# A nanobody against a TraR/DksA family regulator

How does a binder grip a surface that is greasy in the middle and charged at the edge? On this TraR/DksA family transcriptional regulator from Candidatus Jorgensenbacteria, the site combines helices bearing methionine, isoleucine and phenylalanine with an acidic stretch that runs into a loop. A binder has to cover the hydrocarbon without stranding polar groups away from water.

The target sequence, which may be one domain of the protein: MSLSEKQIKEFETRLLAEKKEIEEGIEKMRADLDFGDDTDHLDEEADETEEMTKFIGVKKPLEEKMAAIDVALERIKNGTYDKCESCGKEIELEVLEAAPESGLCKSCKIK

The starting nanobody: QVKLEESGGGLVQAGRSLRLSCAASEHLDRIVIMGWFRQAPGKERESVAVIVNTLNVISYADSVKGRFTISRDNAKKTLYLQMNSLKPEDTAVYYCAAAAPGSRGIPSWGQGTQVTVSS

Predicted starting complex, target first:
């Protein structure tokens, strides 16, 4: 069954909120830890944040989640959000409810 | 600076469990990043399980996912690592780490506790 326009809009809202939360959380981490020196808002502070996220092991999983969110948002825009990227069948609602950024149906996730 | 003291390490057979404790000098809700790292002989120190308060995230290394659980007791200012189904590959010195506000990304480290897993 295809998702309704209302359901897709609800998932879009969740995806945008998740993206914003990740971005804000990274910025808050940087600000609270007080990287960098003075008023120079240089790329040095961005590099330190990236180094910290790599060191604590969250850089790669965060990048992967952000990429999946961006792909899901593009698929909403293109009208393919509820179609499995592997087999083309509809992605089950329960998969999308658990993880709106999912691109695979249940059977293709398992293989 | 947050002061950290680990305990609970030791020698244990593969398949068994250990629980590590880390007593902190600060309330855990004031700490931005806290977690467990480990260093095996001849290897670089690596993250094992980390809580990032500002991201509301707990991250586990792939090699320990499903076997290790990080937790905390705010009243006791204590961070825990429950290590189940231990493997010889888990043999390392385990370190507690915490980065408080204003630390400029420099974590405080505990002294380390040795975990040795025999086959």
């Amino acid at each position: 069954m295809s998702l309704s326009e209302k359901q897709i809009k609800e998932f879009e809202t969740r995806l945008l909120a998740e993206k914003k939360e990740i971005e804000e959380g990274i910025e808050k981490m940087r600000a609270d830890l007080d990287f960098g020196d003075d008023t120079d808002h240089l790329d040095e502070e961005a590099d330190e944040t990236e180094e910290m996220t790599k060191f604590i092991g969250v850089k790669k999983p965060l990048e992967e989640k952000m990429a999946a969110i961006d792909v899901a948002l593009e698929r909403i825009k293109n009208g393919t959000y509820d179609k499995c990227e592997s087999c083309g069948k509809e992605i089950e609602l329960e998969v999308l409810e658990a993880a709106p950024e999912s691109g695979l149906c249940k059977s293709c996730k398992i293989k | 600076q947050v002061k950290l003291e680990e305990s609970g390490g030791g020698l244990v057979q593969a398949g068994r469990s250990l629980r590590l404790s880390c007593a902190a000098s600060e309330h855990l809700d004031r700490i931005v990043i806290m977690g467990w790292f480990r260093q095996a002989p001849g290897k670089e120190r690596e993250s094992v399980a980390v809580i990032v308060n500002t991201l509301n995230v707990i991250s586990y290394a792939d090699s320990v996912k499903g076997r290790f659980t990080i937790s905390r007791d705010n009243a006791k200012k204590t961070l825990y690592l429950q290590m189940n189904s231990l493997k010889p590959e888990d043999t390392a010195v385990y370190y507690c780490a915490a980065a408080a506000p204003g630390s400029r990304g420099i974590p405080s480290w505990g002294q380390g506790t040795q975990v040795t897993v025999s086959s």

All structures and binding effects here come from computation, and none is an experimental finding. Numbering runs sequentially along each chain, without an antibody scheme. Each trial mutates the running best and is compared with it.

At the start, the nanobody's CDR1 loop lies against target Met29, Leu33, Met52 and Ile56. CDR2 reaches the helix around Gly25, and CDR3 hydrogen-bonds to the backbone of Asp32 and Leu33. Binder framework residues Phe37, Ser47 and Trp109 help cover target Phe55 and Ile56.

Trial 1. In which direction do I33L, T54I and L55K shift affinity? Prediction: sharply downward, with no reliable bound pose. In the running best, CDR1's Ile33 touches target Met29, Met52 and Ile56. In CDR2, Thr54 hydrogen-bonds to the target's Gly25 backbone and Leu55 rests on Gly25 and Ile26. Removing a hydroxyl and putting charge against hydrocarbon could both hurt, but the three mutations cannot be separated.

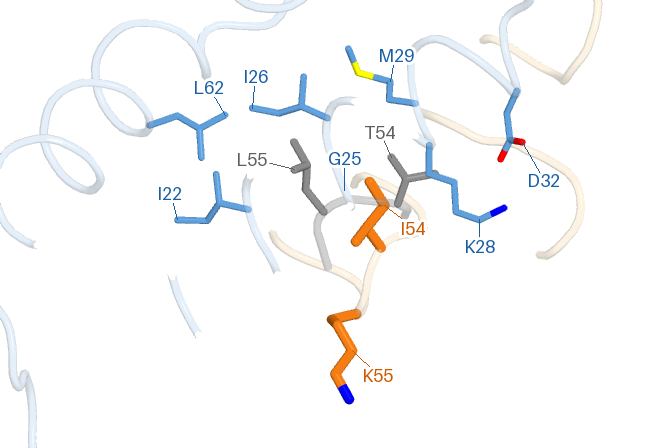
T54I and L55K, laid onto the earlier pose near target Gly25, Ile26 and Met29, with old side chains gray, new ones orange and target residues blue. These views use one predicted model apiece and draw its polar contacts as dashes; some don't hold up in repeat predictions, and the text doesn't count them.

Trial 2. How does A99F stack up against the running best? Prediction: ahead of it. Ala99, in CDR3, only grazes target Leu33, whereas phenylalanine reaches Met52, Phe55 and Ile56. The ring probably fills a hydrophobic space that a methyl group leaves open. Binder Val32 also gains contact with target Asp32, and Thr54 with Gly25. A99F is carried forward.

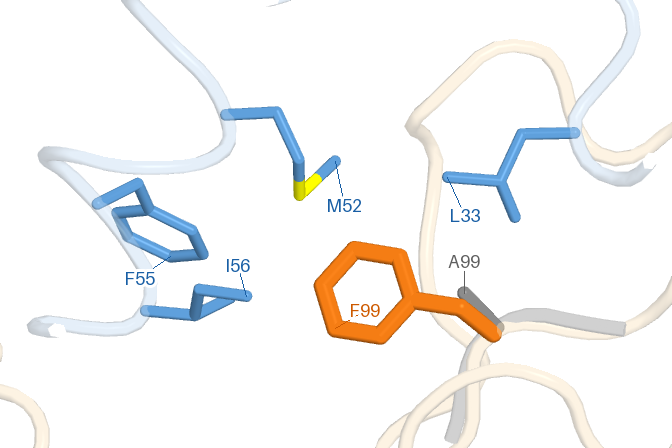
A99F beside target Leu33, Met52, Phe55 and Ile56.

Trial 3. What do V32Q, L55N and G105S do to the bound state? Prediction: they destabilise it severely, and no convincing complex emerges. Binder Val32 in CDR1 normally covers target Met29, Asp32 and Leu33, while Leu55 now covers Ile22, Gly25 and Ile26. Polar amides seem poor substitutes on these largely nonpolar surfaces, though serine at CDR3's lightly touching Gly105 may contribute too.

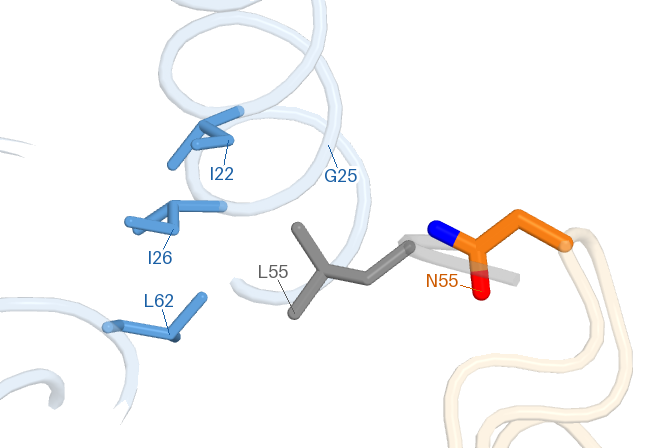
L55N, laid onto the earlier pose beside target Ile22, Gly25 and Ile26.

Trial 4. If the binder carries S103T, does binding get stronger? Prediction: no, it stays about the same. Serine and threonine at this CDR3 position both just brush target Leu33, so the extra methyl apparently finds little to do. The running best keeps serine.

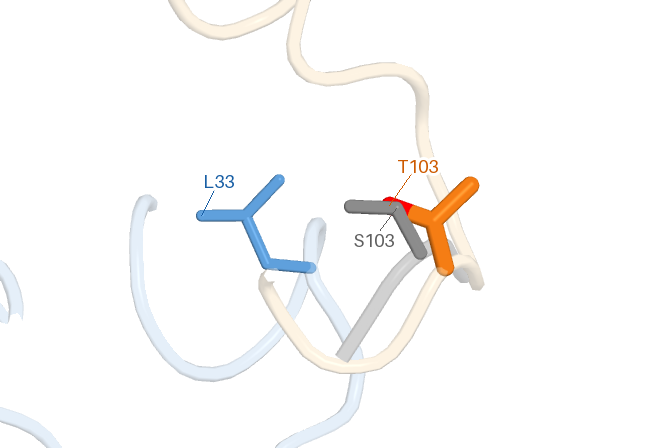
S103T next to target Leu33.

Trial 5. How does I33Y look for binding? Prediction: very poor, with no dependable pose. Binder Ile33 sits among target Met29, Met52 and Ile56. Tyrosine brings a long, rigid ring and a hydroxyl, probably more than this nonpolar space can accommodate. Here a single mutation is enough to upset the modelled complex.

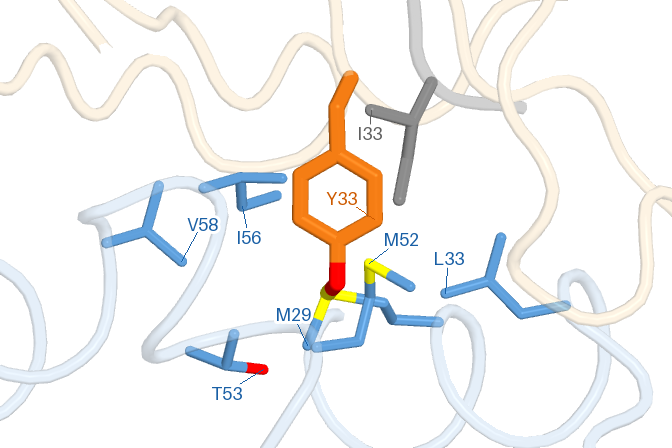
I33Y among target Met29, Leu33, Met52 and Ile56.

Trial 6. Which way does V50L move affinity? Prediction: downward. Leucine at this CDR2 position still touches target Ile56, and binder Val52 and Ser59 gain contacts with that residue. However, framework Phe37 and Ser47 lose their hold on it, and binder Leu55 leaves target Ile22. The longer side chain seems to shift an already close fit, so valine stays.

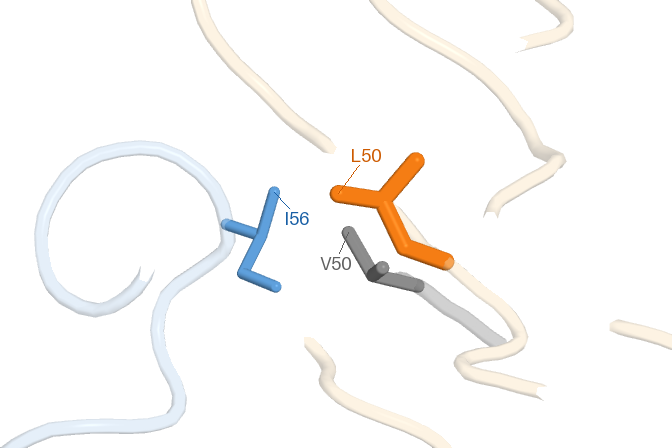
V50L against target Ile56.

Trial 7. Where do F99G, G102T and S103P leave the binder relative to the running best? Prediction: far behind, without a credible pose. Glycine removes the ring that covers target Met52, Phe55 and Ile56. Threonine and proline also restrict CDR3 just where Gly102 bonds to the target's Asp32 backbone. Lost packing and altered loop shape are both plausible causes.

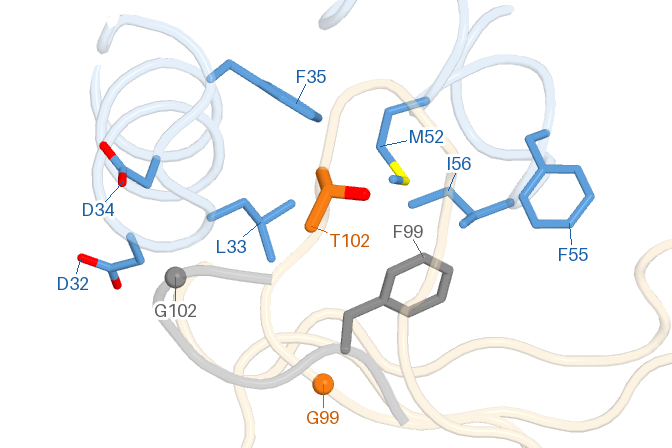
F99G and G102T, laid onto the earlier pose near target Asp32, Met52, Phe55 and Ile56.

Trial 8. How does F99L affect the bound state? Prediction: it is destabilised. Leucine keeps target Met52 and touches Leu33, but no longer reaches Phe55 or Ile56. Being hydrophobic is apparently not enough, and the reach and flat face of the ring seem to count. Phe99 stays.

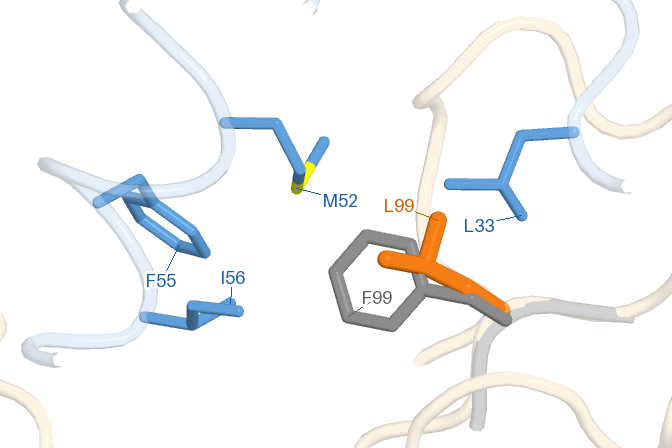
F99L beside target Leu33, Met52, Phe55 and Ile56.

Trial 9. Would V50L, A100W and G105V strengthen binding? Prediction: no, it weakens greatly, and no trustworthy pose is found. In CDR3, Ala100 skims target Leu33, and Gly105 skims Leu33, Phe35 and Met52. Light contact need not mean spare room, and larger residues may distort the loop. V50L, against target Ile56, is already unfavorable alone, so the blame cannot be apportioned.

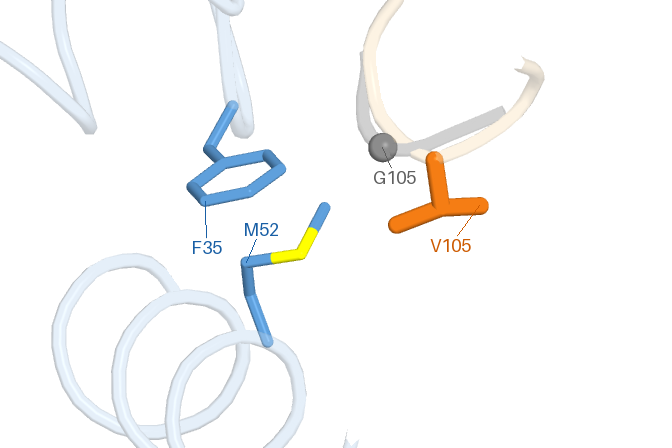
G105V near target Phe35 and Met52.

Trial 10. What is the outlook for I33V, S59N and G102K? Prediction: promising, as binding improves. The smaller Val33 keeps target Met29, Met52 and Ile56. In CDR2, Asn59 preserves serine's hydrogen bond to the target's Gly57 backbone and adds contact with Val58. Lys102 retains the backbone bond to target Asp32 and lies against Asp34, where positive charge should be welcome. Binder Ser47 also gains a hydrogen bond to the Ile56 backbone. No mutation can take sole credit, and all three are carried forward.

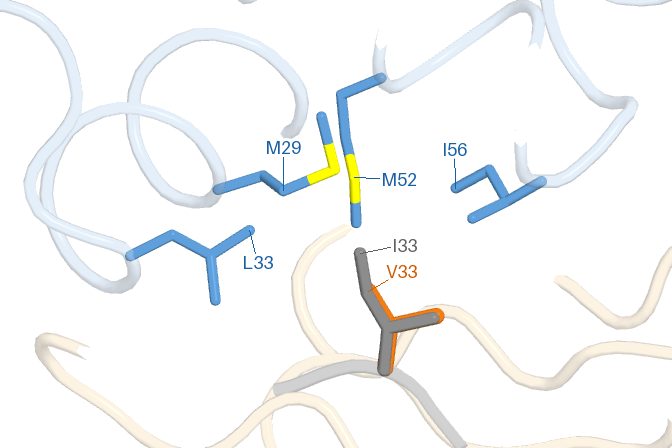
I33V among target Met29, Leu33, Met52 and Ile56.

Trial 11. In which direction do V50I, L55I and F99L push affinity? Prediction: steeply downward. Ile50 keeps target Ile56, but Ile55 trades Ile22 and Ile26 for Leu62, and Leu99 again misses Phe55 and Ile56. Binder Val33 loses both target methionines, and Val32 loses Asp32. These conservative swaps together appear to loosen packing across all three loops.

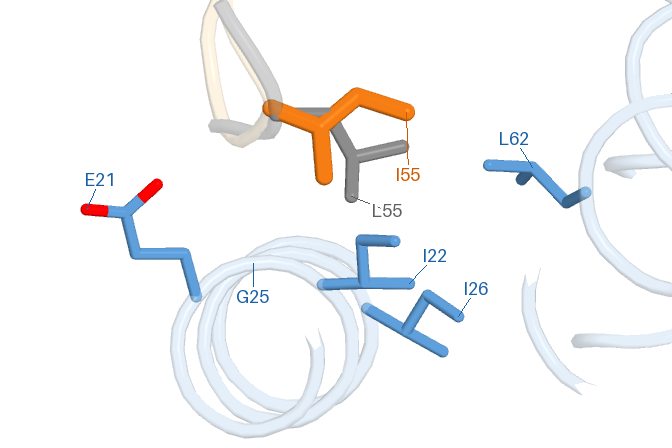
L55I near target Ile22, Gly25, Ile26 and Leu62.

Trial 12. How does F99Q compare with the running best? Prediction: far behind it. Like leucine, glutamine touches target Leu33 and Met52 while giving up Phe55 and Ile56. It also places an amide in greasy surroundings, probably paying to shed water with little in return. Binder Val33 loses target Met29, and Arg104 loses its packing against Asp34.

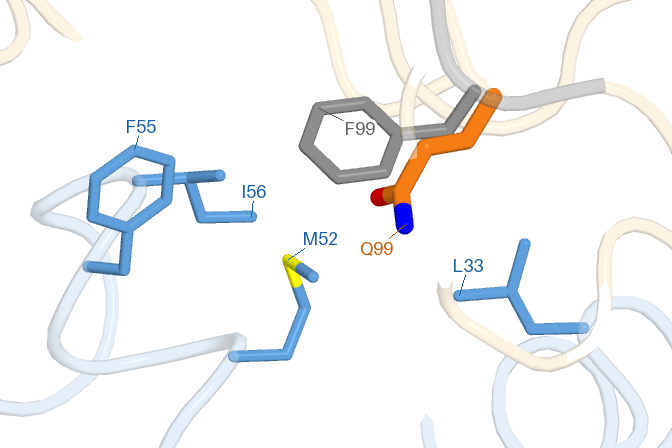
F99Q beside target Leu33, Met52, Phe55 and Ile56.

Trial 13. What is the impact of V52R, S103G and R104K on the bound state? Prediction: it is heavily destabilised, leaving no reliable pose. In the running best, Ser103 and Arg104 both make backbone bonds to target Leu33, and Arg104 forms a salt bridge with Asp34. Lysine keeps the charge, but glycine may slacken the loop. Arginine at CDR2's Val52 also brings bulk and charge near target Met29, Ile56 and Val58, making it a plausible but unproven culprit.

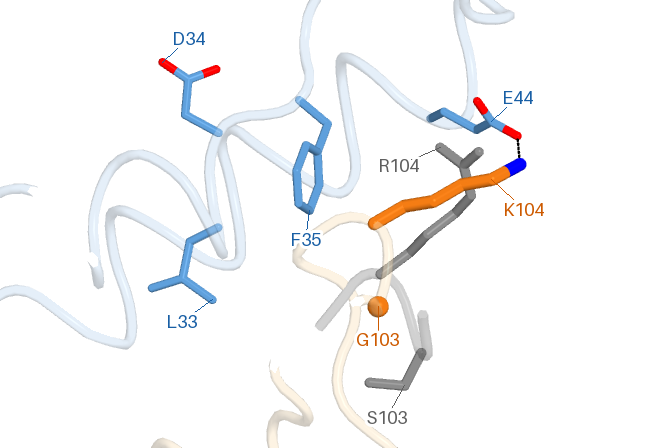
R104K and S103G near target Leu33, Asp34 and Phe35.

Trial 14. With R104P, does the binder hold on more tightly? Prediction: no, much less tightly. Proline touches target Leu33, Asp34 and Phe35, but the salt bridge and the backbone bond to Leu33 both disappear. Proline has no backbone NH to donate, and its ring may bend CDR3 unfavorably. Binder Val33 also loses target Met52.

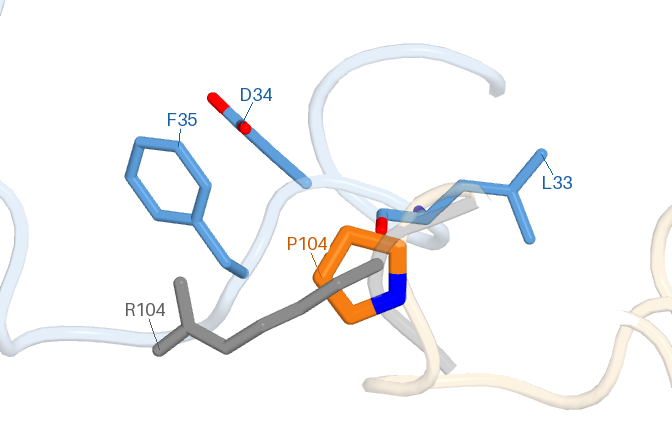
R104P beside target Leu33, Asp34 and Phe35.

Trial 15. How do K102R, S103D and R104L look for binding? Prediction: unremarkable, with binding about unchanged. The salt bridge to target Asp34 goes, along with a few contacts at Met52 and Ile56, while binder Phe99 gains Leu33. Yet all three mutated positions keep their backbone bonds to target Asp32 or Leu33. Set beside R104P, this suggests that backbone pairing matters more than the salt bridge, though the mutations may offset one another. None is carried forward.

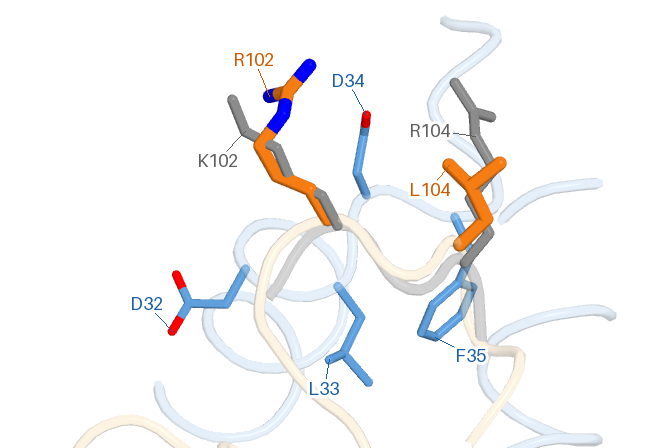
R104L and K102R near target Asp32, Leu33 and Asp34.

Trial 16. Which way do T54L, K102Y and S103F send affinity? Prediction: far downward, with no convincing pose. Binder Thr54 normally bonds to the target's Gly25 backbone while touching Lys28 and Met29, and leucine has no hydroxyl to offer there. Two aromatic rings may also crowd the CDR3 stretch that pairs with target Asp32 and Leu33. Either could explain the drop.

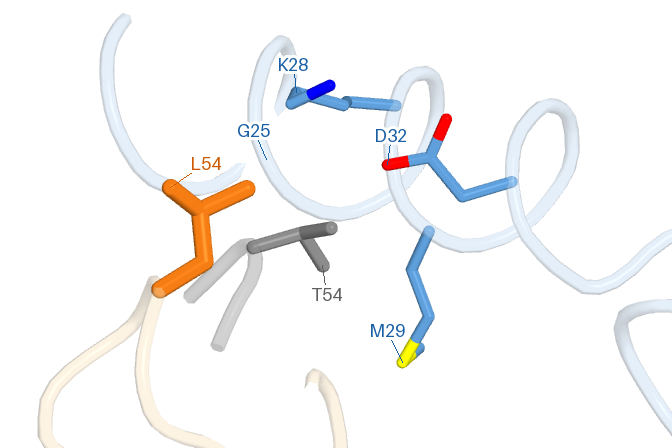
T54L beside target Gly25, Lys28, Met29 and Asp32.

Trial 17. How does a variant with V33L, T54V and F99I measure up? Prediction: well behind the running best. Binder Leu33 keeps only target Ile56, and Ile99 misses Phe55 and Ile56. Val54 resembles threonine in shape and still touches Lys28 and Met29, but loses the Gly25 hydrogen bond. Binder Val32 and Leu55 shed contacts too, so the damage is widespread and cannot be pinned on one mutation.

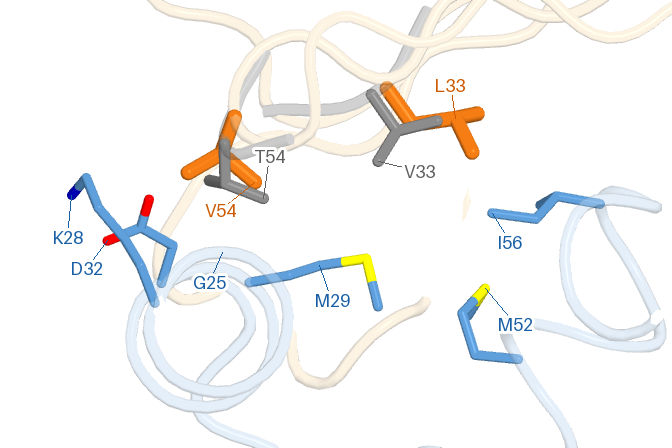
T54V and V33L near target Gly25, Met29, Met52 and Ile56.

Trial 18. What does S103I do to the bound state? Prediction: it is strongly destabilised. The backbone bond to target Leu33 gives way to a glancing contact, and binder Lys102 and Arg104 stop packing against Asp34. Threonine and aspartate are tolerated in other trials, so branching alone is an unlikely explanation. A larger, wholly nonpolar side chain may pull the loop out of position.

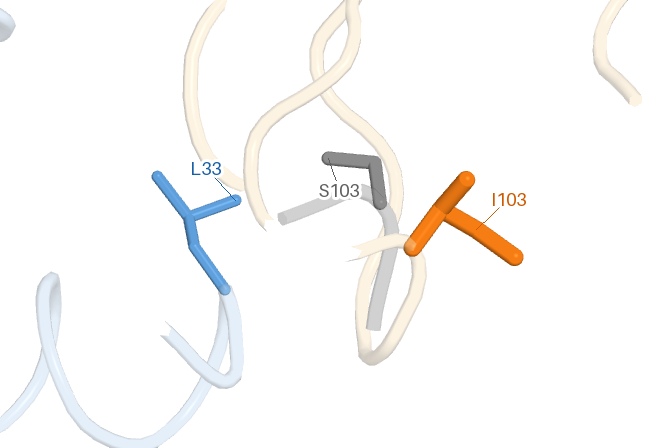
S103I next to target Leu33.

Trial 19. Does K102R by itself make binding stronger? Prediction: no, it stays about the same. Arginine keeps both the backbone bond to target Asp32 and the contact with Asp34. Either long, positive side chain seems to suit this acidic edge, and lysine remains.

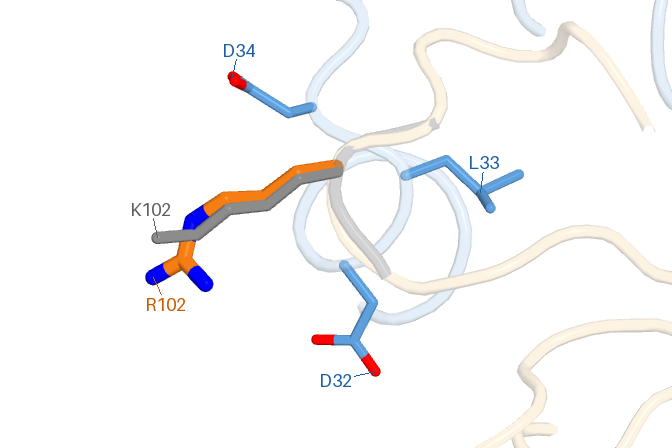
K102R beside target Asp32, Leu33 and Asp34.

The overall best is the design from trial 10, carrying I33V, S59N, A99F and G102K. It is predicted to bind better than the start, with moderate confidence in the modelled interface.

Its sequence: QVKLEESGGGLVQAGRSLRLSCAASEHLDRIVVMGWFRQAPGKERESVAVIVNTLNVINYADSVKGRFTISRDNAKKTLYLQMNSLKPEDTAVYYCAAFAPKSRGIPSWGQGTQVTVSS

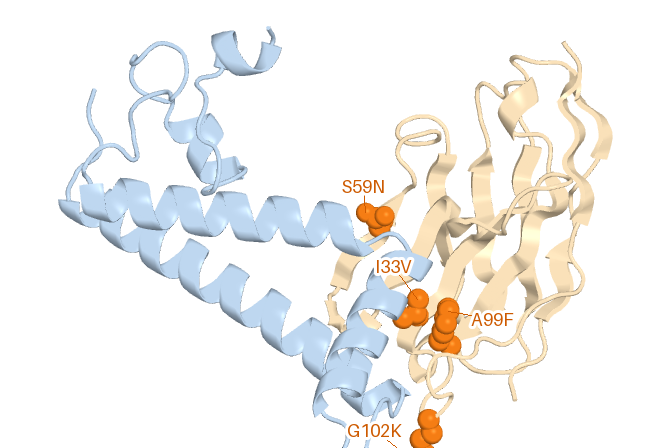
The final complex, with the target pale blue, the binder pale orange and side chains that differ from the start as orange spheres.

So what does this target want? The predictions favor a closely fitted hydrophobic centre. Binder Phe99 has the clearest support, spanning target Met52, Phe55 and Ile56 where smaller or polar residues fall short. Around it, they favor compact valine or isoleucine at binder position 33 and valine at 50, with framework Phe37, Ser47 and Trp109 completing the cover. The best design also keeps nonpolar Val32 and Leu55, Thr54's hydroxyl against target Gly25, and Asn59 against Gly57, although these are only tested in combinations.

At the acidic edge, the predictions favor a CDR3 whose backbone at positions 102 to 104 pairs with target Asp32 and Leu33. Lysine or arginine suits 102, a small polar residue suits 103, and the salt bridge from 104 appears negotiable. They weigh against tyrosine at 33, leucine at 50, anything tried in place of phenylalanine at 99, isoleucine at 103 and proline at 104.